A binder to this site on high-potential iron-sulfur protein must cover exposed nonpolar side chains while accommodating the charged groups and loop backbone that lie among them. The binder here is a nanobody. All structures are predicted, and all effects on binding are computed from them rather than measured.

Target sequence: MPTRRNFLKTTAGLALIPLVNLPVTARAAEKVTEDDPTAMAMKYHHDATAAPRADKSGTAAADQFCHNCQFYTAADEGWGGCALFQNRLVAAEGWCIGWVPKAG

Starting nanobody: QVQLVESGGGLAKPGGSLRLSCVATGTIFFIITMGWYRQAPGKDRELVAEITNDGITEYADSVKGRFTISRDDAKNAVYLQMSDLKSEDTAVYYCNILGIVNVNGQYRAGRYWGQGTRVTVSS

Structure prediction before any mutation:
Amino acid sequence: MPTRRNFLKTTAGLALIPLVNLPVTARAAEKVTEDDPTAMAMKYHHDATAAPRADKSGTAAADQFCHNCQFYTAADEGWGGCALFQNRLVAAEGWCIGWVPKAG
Amino acid sequence: QVQLVESGGGLAKPGGSLRLSCVATGTIFFIITMGWYRQAPGKDRELVAEITNDGITEYADSVKGRFTISRDDAKNAVYLQMSDLKSEDTAVYYCNILGIVNVNGQYRAGRYWGQGTRVTVSS
């Protein structure tokens, strides 16, 4: 009696298909690497303290991070999408020369 | 739609001076870096000078003390004052910017080049 075949068809297929078919994350939301050509042009660093930051209108260099940048949208713990990198992930404690303070 | 318009190139004698200008126009939100590169015949393009939006400058060693870069953010312009010109300064000089533009409501970082202006230094 091949009842296991019916069990496998009903249980494994249906349960896995809904989980696989609902990945709404942009799986394509890849992390930017520091050697990415755009990241190098923007002097992006995962660690802002290693970056060539300078004071900008009302914000000291030491207070500038991706997480307080106009172009940043938080996503995972410690990471967020950056519009300047086509919404690829940048480190929240990172920085690039495109930094602009978040609007109020 | 960023356009860079260069001017000020031409013929100079050794020891002479020229002032290059470049004006950026288009849908520019913010210009991060402005600069000048040059390419002599048969050589690779090289950085001459650049200046960031916070005023930090970098110069090629071969032009330090002779060339001065400056920018005017109200006009979106960058200038290269070239003094004590030498025959080895003969090249096509290209304006370059790294900027943030707004394309159809989306911000993008992009690098843009001018068409070049020729500088010839000969006696």

Numbering is sequential along each chain and follows no antibody scheme. Edited residues are always the nanobody's, and the residues they touch are the target's. Each variant is built on and compared with the baseline, the best design so far.

The first variant has tyrosine in place of Ile32 in CDR1 and, in CDR3, methionine in place of Leu98 and isoleucine in place of Ala109. All three original residues rest on target Met42, and Ile32 also meets Ile97 and Gly98. In silico, affinity declines relative to the baseline. No reliable pose emerges, so crowding around Met42 is only a possible cause.

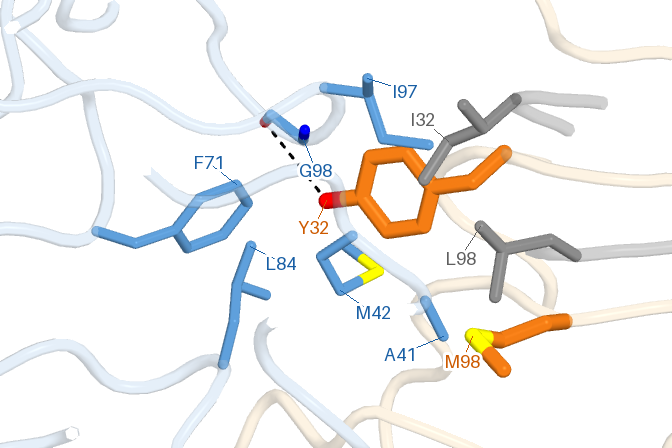
Tyrosine in place of Ile32 and methionine in place of Leu98 near target Met42, Ile97 and Gly98, with old side chains gray, new ones orange and target residues blue. These views use one predicted model apiece and draw its polar contacts as dashes; the description keeps to bonds found in a majority of the models.

The next variant has glutamine in place of Asn53 in CDR2 and tyrosine in place of Arg111 in CDR3. The old residues graze target Lys56 and Ala41, respectively. By prediction, this variant may well bind as tightly as the baseline, which is retained. Gln53 stays marginal, while Tyr111 settles against Ala41, a contact that seems to add little.

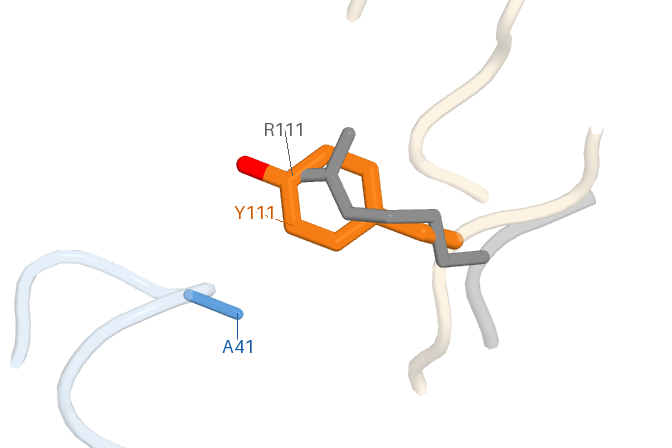
Tyrosine in place of Arg111, with target Ala41.

Asparagine in place of Asp54 in CDR2 is paired with leucine in place of Gly110 in CDR3. Asp54 brushes target Asp55, and Gly110 has no stable contact. Predicted engagement of the target intensifies, and both edits enter the baseline. Asn54 hydrogen-bonds to the Pro52 backbone and lies against Ala54 and Ile97, while Leu110 finds no steady partner. Nearby, binder Thr52 reaches Ile97, binder Asn53 bonds to the Ile97 backbone, and binder Ile56 meets Pro52. Removing a negative charge near Asp55 plausibly lets CDR2 settle, though neither edit is isolated.

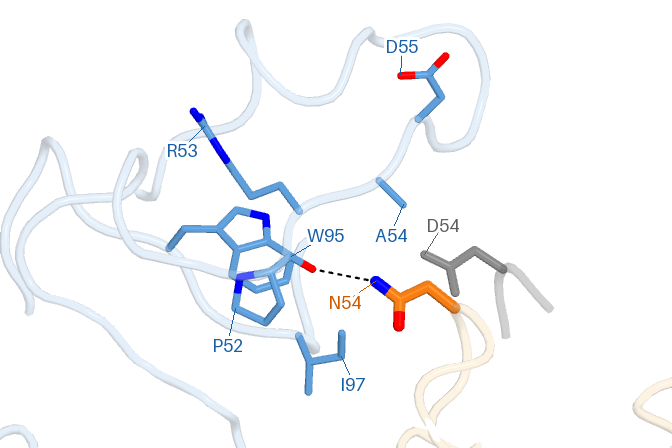
Asparagine in place of Asp54, with target Pro52, Ala54, Asp55 and Ile97.

Another variant carries aspartate in place of Asn53, threonine in place of Ile100 and leucine in place of Arg108. Asn53 bonds to the target Ile97 backbone; in CDR3, Ile100 covers Phe71 and Leu84, and Arg108 skims Ala83, Leu84 and Gln86. Computed affinity falls below that of the baseline. Asp53 forms a salt bridge with Lys56, but Thr100 keeps only Leu84, which Leu108 merely grazes. A smaller, polar residue at 100 may cover this nonpolar patch poorly.

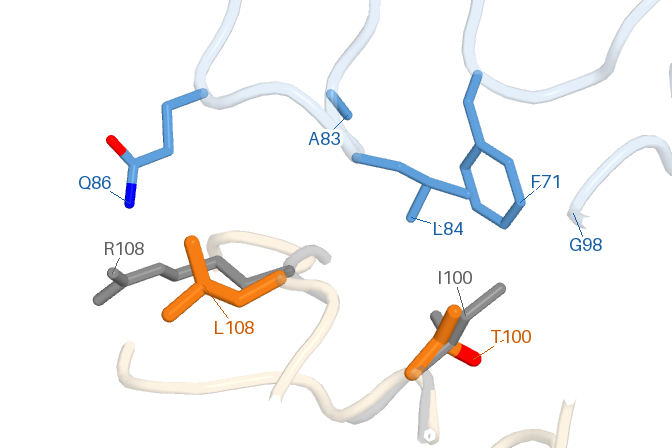
Threonine in place of Ile100 and leucine in place of Arg108, with target Phe71, Leu84 and Gln86.

Leucine in place of Ile32 comes with proline in place of Tyr107 and tyrosine in place of Arg108. Ile32 contacts target Met42, Ile97 and Gly98, Tyr107 in CDR3 leans on Phe71, and Arg108 is peripheral. As modelled, this variant may well bind less tightly than the baseline. Pro107 meets Ala83 and Leu84, its backbone bonding to Gln86; Tyr108 rests on Gln86; and binder Glu50 pairs with Lys43. However, position 107 loses Phe71, position 32 loses Gly98 and binder Asn54 loses Ile97, which together may outweigh the gains.

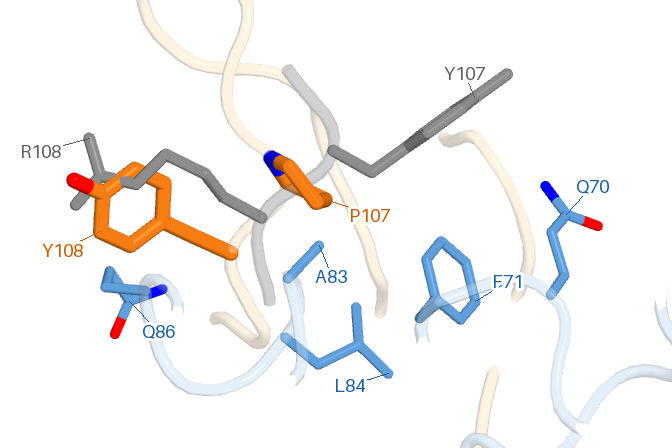
Proline in place of Tyr107 and tyrosine in place of Arg108, with target Phe71, Ala83, Leu84 and Gln86.

Valine in place of Phe30 in CDR1 accompanies valine in place of Ile100. Phe30 has no consistent partner, whereas Ile100 touches target Phe71 and Leu84. Predicted engagement persists essentially unchanged, and the baseline stands. Val30 remains free and Val100 keeps both contacts, suggesting that a shorter side chain suffices at 100 if it stays nonpolar.

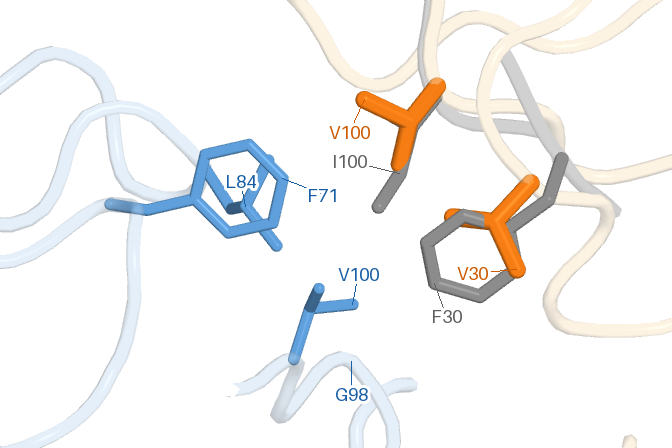
Valine in place of both Ile100 and Phe30, with target Phe71 and Leu84.

The next edits are aspartate in place of Asn53, proline in place of Ala109 and tyrosine in place of Arg111. The old residues touch, respectively, the target Ile97 backbone, Met42 and, faintly, Ala41. In silico, affinity is on par with the baseline, and the edits are not kept. Asp53 pairs with Lys56, Pro109 spans Met42 and Leu84, and Tyr111 meets Ala41. Binder Phe30 and Glu50 also gain Lys56 and Lys43, respectively. Loss of the Ile97 contacts at binder positions 53 and 54 may offset these additions.

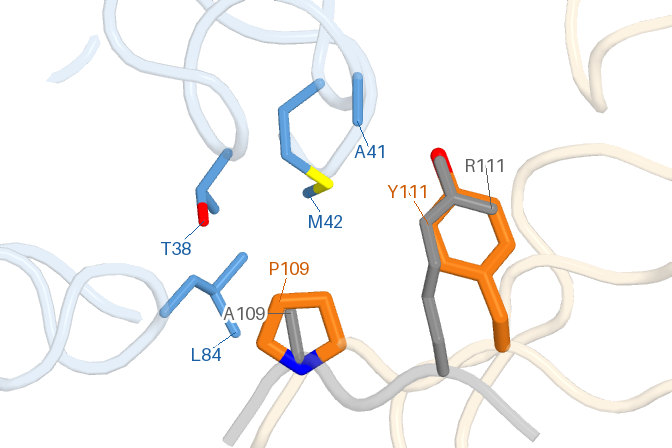
Proline in place of Ala109 and tyrosine in place of Arg111, with target Ala41, Met42 and Leu84.

Leucine in place of Ile32 and proline in place of Ala109 now join tyrosine in place of Thr52 in CDR2. Ile32 sits on target Met42, Ile97 and Gly98, Ala109 on Met42, and Thr52 on Ile97. By prediction, this variant may well bind far more tightly, and it becomes the baseline. Tyr52 spans Lys43, Pro52 and Ile97, Leu32 keeps Met42 and Ile97, and Pro109 keeps Met42. Elsewhere in the binder, Glu50 pairs with Lys43, Ile56 gains Ala54, Asn54 loses Ile97, and Phe30 takes over Phe71 from Phe29 and Ile100. The broad aromatic ring is a likely contributor, since the other two edits have appeared separately without a gain, but the three may act together.

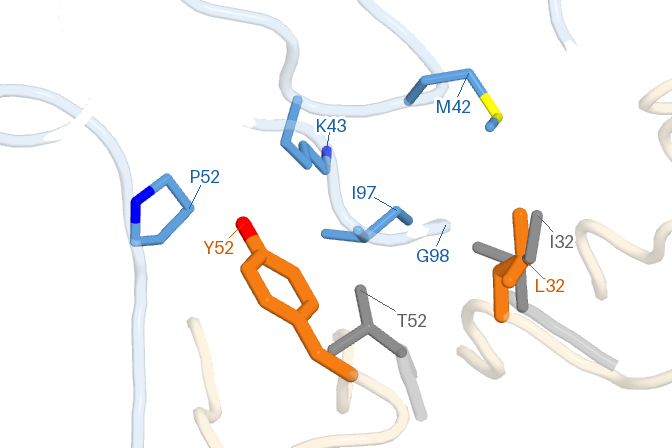
Leucine in place of Ile32 and tyrosine in place of Thr52, with target Met42, Lys43, Pro52 and Ile97.

Two reversions follow: isoleucine in place of Leu32 and aspartate in place of Asn54. Leu32 contacts target Met42 and Ile97, while Asn54 bonds to the Pro52 backbone and touches Ala54. Computed affinity declines sharply relative to the baseline, with no dependable pose to interpret. One possible reason is that charged aspartate cannot donate a hydrogen bond to a backbone carbonyl as asparagine can.

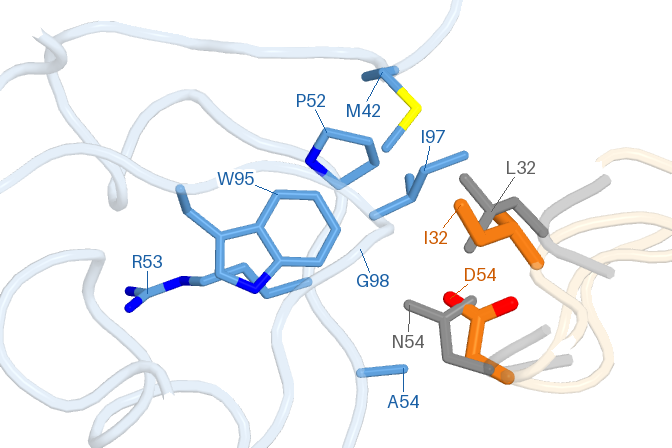
Aspartate in place of Asn54 and isoleucine in place of Leu32, with target Met42, Pro52, Ala54 and Ile97.

Isoleucine in place of Leu32 is next combined with leucine in place of Pro109. Both old residues lie on target Met42, and Leu32 also on Ile97. As modelled, this variant may well bind far less tightly than the baseline. The new residues keep those partners, while binder Phe30 moves from target Phe71 to target Val100 and binder Asn53 bonds to Lys56. These contacts do not readily explain so large a loss; altered branching at 32 or a less constrained CDR3 might.

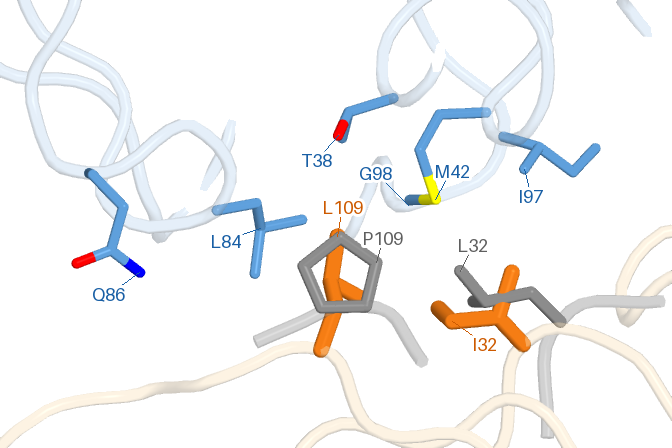
Isoleucine in place of Leu32 and leucine in place of Pro109, with target Met42, Leu84 and Ile97.

A further variant has isoleucine in place of Leu32, tyrosine in place of Asn53 and phenylalanine in place of Asn54. Leu32 touches target Met42 and Ile97, and the asparagines bond to the backbone at Ile97 and Pro52. Predicted engagement wanes markedly. Ile32 keeps its partners, Tyr53 lies on Lys56, and Phe54 on Ala54 and Ile97, but both hydrogen bonds vanish. Binder Glu50 loses Lys43, binder Tyr52 loses Pro52, and binder Phe29 replaces Phe30 on Phe71. The two rings may unseat CDR2, although Ile32, common to three large losses, could also be responsible.

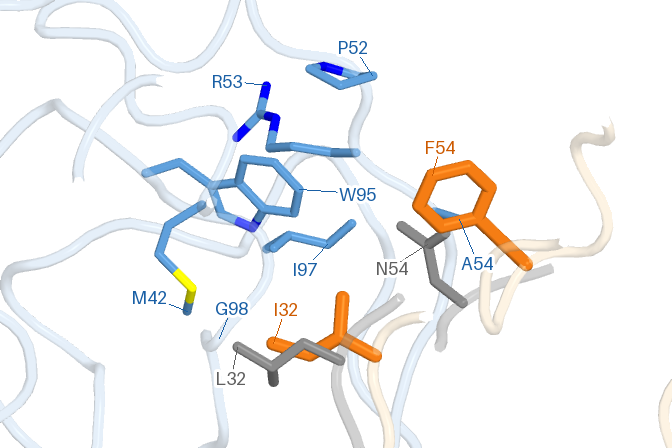
Phenylalanine in place of Asn54 and isoleucine in place of Leu32, with target Met42, Pro52, Ala54 and Ile97.

Isoleucine in place of Thr33 in CDR1 is tried with aspartate in place of Asn53 and proline in place of Tyr107. Thr33 has no stable contact, Asn53 bonds to the target Ile97 backbone, and Tyr107 now covers Phe71 and Leu84. In silico, affinity improves, and all three edits enter the baseline. Ile33 reaches Lys43 and Ile97, Asp53 forms a salt bridge with Lys56, and Pro107 fits against Phe71, Ala83 and Leu84. In the binder, Leu32 also gains Gly98 and Pro109 gains Leu84, while Phe30 leaves Phe71. Added nonpolar contact probably helps, and Pro107 retains Phe71 this time, but no edit can be credited alone.

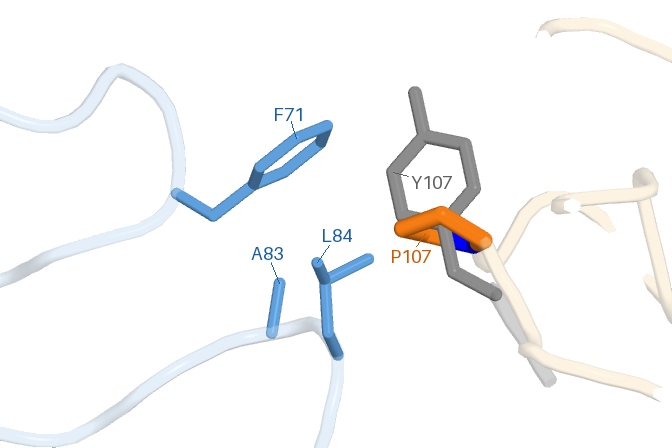
Proline in place of Tyr107, with target Phe71, Ala83 and Leu84.

The next variant has glutamate in place of Ile56 in CDR2 and leucine in place of Arg111. Ile56 rests on target Pro52 and Ala54, and Arg111 grazes Ala41. By prediction, it may well bind much less tightly than the baseline. Glu56 keeps only Ala54, Leu111 has no steady partner, and binder Asn54 loses both its Pro52 bond and its Ala54 contact. A charge on this nonpolar spot probably disturbs the neighboring part of CDR2.

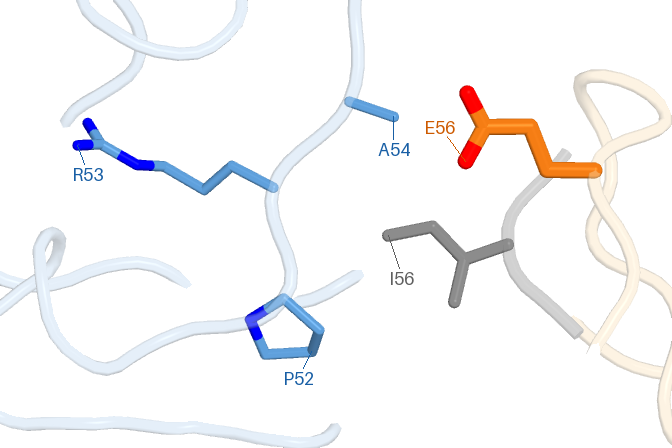
Glutamate in place of Ile56, with target Pro52, Arg53 and Ala54.

Within CDR3, threonine in place of Arg108 joins alanine in place of Pro109 and tyrosine in place of Arg111. Arg108 now lies against target Gln86, Pro109 spans Met42 and Leu84, and Arg111 skims Ala41. Modelled engagement wanes relative to the baseline. Thr108 scarcely reaches Gln86 and Ala109 loses Leu84, although Tyr111 meets Ala41 and binder Asp53 nestles against Lys56. Thinner coverage of Leu84 and Gln86 is the likely cost.

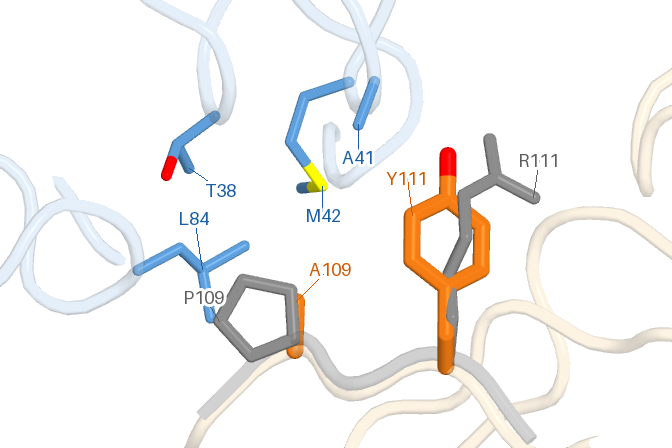
Alanine in place of Pro109 and tyrosine in place of Arg111, with target Ala41, Met42 and Leu84.

Within CDR2, tyrosine in place of Asp53 accompanies aspartate in place of Asn54. Asp53 pairs with target Lys56, while Asn54 bonds to the Pro52 backbone and touches Ala54 and Lys56. Computed affinity falls far below that of the baseline. Tyr53 rests on Lys56 and Asp54 on Ala54, with neither polar link preserved. Binder Ile33 and Glu50 lose Lys43, and binder Tyr52 loses Pro52, suggesting that those links help position the whole loop.

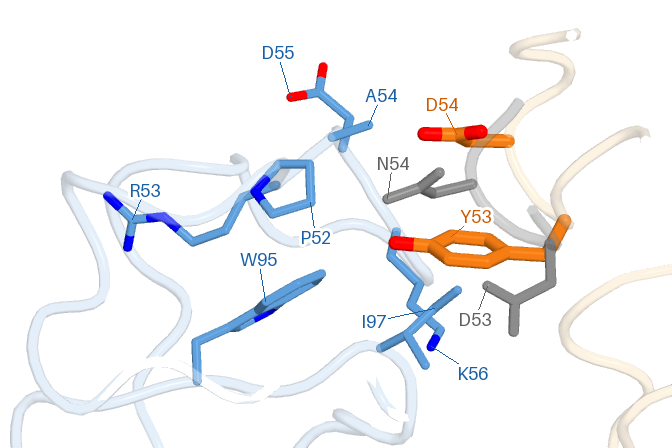
Aspartate in place of Asn54 and tyrosine in place of Asp53, with target Pro52, Ala54, Asp55 and Lys56.

Leucine in place of Ile33 is paired with lysine in place of Pro107. Ile33 touches target Lys43 and Ile97, and Pro107 covers Phe71, Ala83 and Leu84. As modelled, this variant may well bind far less tightly than the baseline. Leu33 keeps both partners, but Lys107 holds only Phe71. A flexible, charged chain probably suits this patch less than a compact ring does, though the changed shape at 33 may contribute.

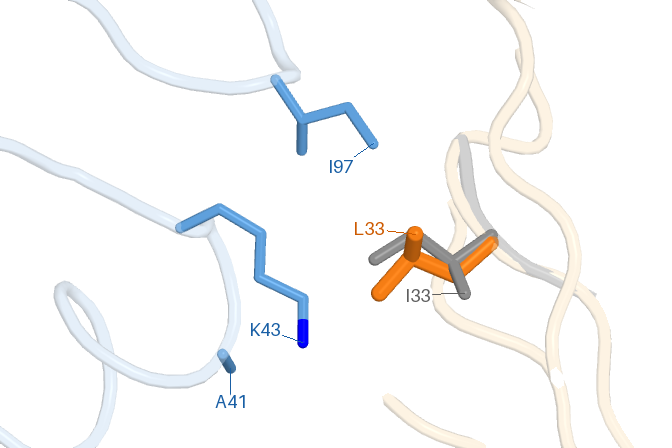
Leucine in place of Ile33, with target Ala41, Lys43 and Ile97.

The best design overall is the variant that introduces Ile33, Asp53 and Pro107 while inheriting Leu32, Tyr52, Asn54, Pro109 and Leu110. Its interface is confidently modelled, and its predicted binding is far better than that of the starting nanobody.

Final sequence: QVQLVESGGGLAKPGGSLRLSCVATGTIFFILIMGWYRQAPGKDRELVAEIYDNGITEYADSVKGRFTISRDDAKNAVYLQMSDLKSEDTAVYYCNILGIVNVNGQPRPLRYWGQGTRVTVSS

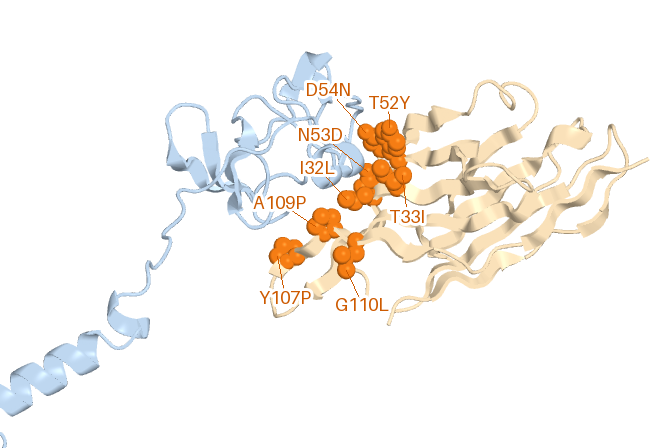
The final complex, with the target pale blue, the binder pale orange and side chains that differ from the start as orange spheres.

The predictions favor a binder that combines nonpolar coverage with a few well-placed polar groups, although every preference is inferred from grouped edits. Binder Leu32, Ile33, Leu98 and Pro109 together cover target Met42 and Ile97, and an aromatic ring at binder position 52 spans Lys43, Pro52 and Ile97. Prolines at 107 and 109 and an aliphatic residue at 100 suit the patch around target Phe71 and Leu84, with binder Arg108 alongside on Gln86. Acidic residues at binder positions 50 and 53 pair with target Lys43 and Lys56, while position 54 favors a neutral amide that can bond to the Pro52 backbone, supported by a nonpolar residue at 56. The predictions disfavor variants with negative charge at binder position 54 or 56, aromatic rings at 53 or 54, threonine at 100, lysine at 107 or, once Tyr52 is present, a return to Ile32 or the loss of Pro109.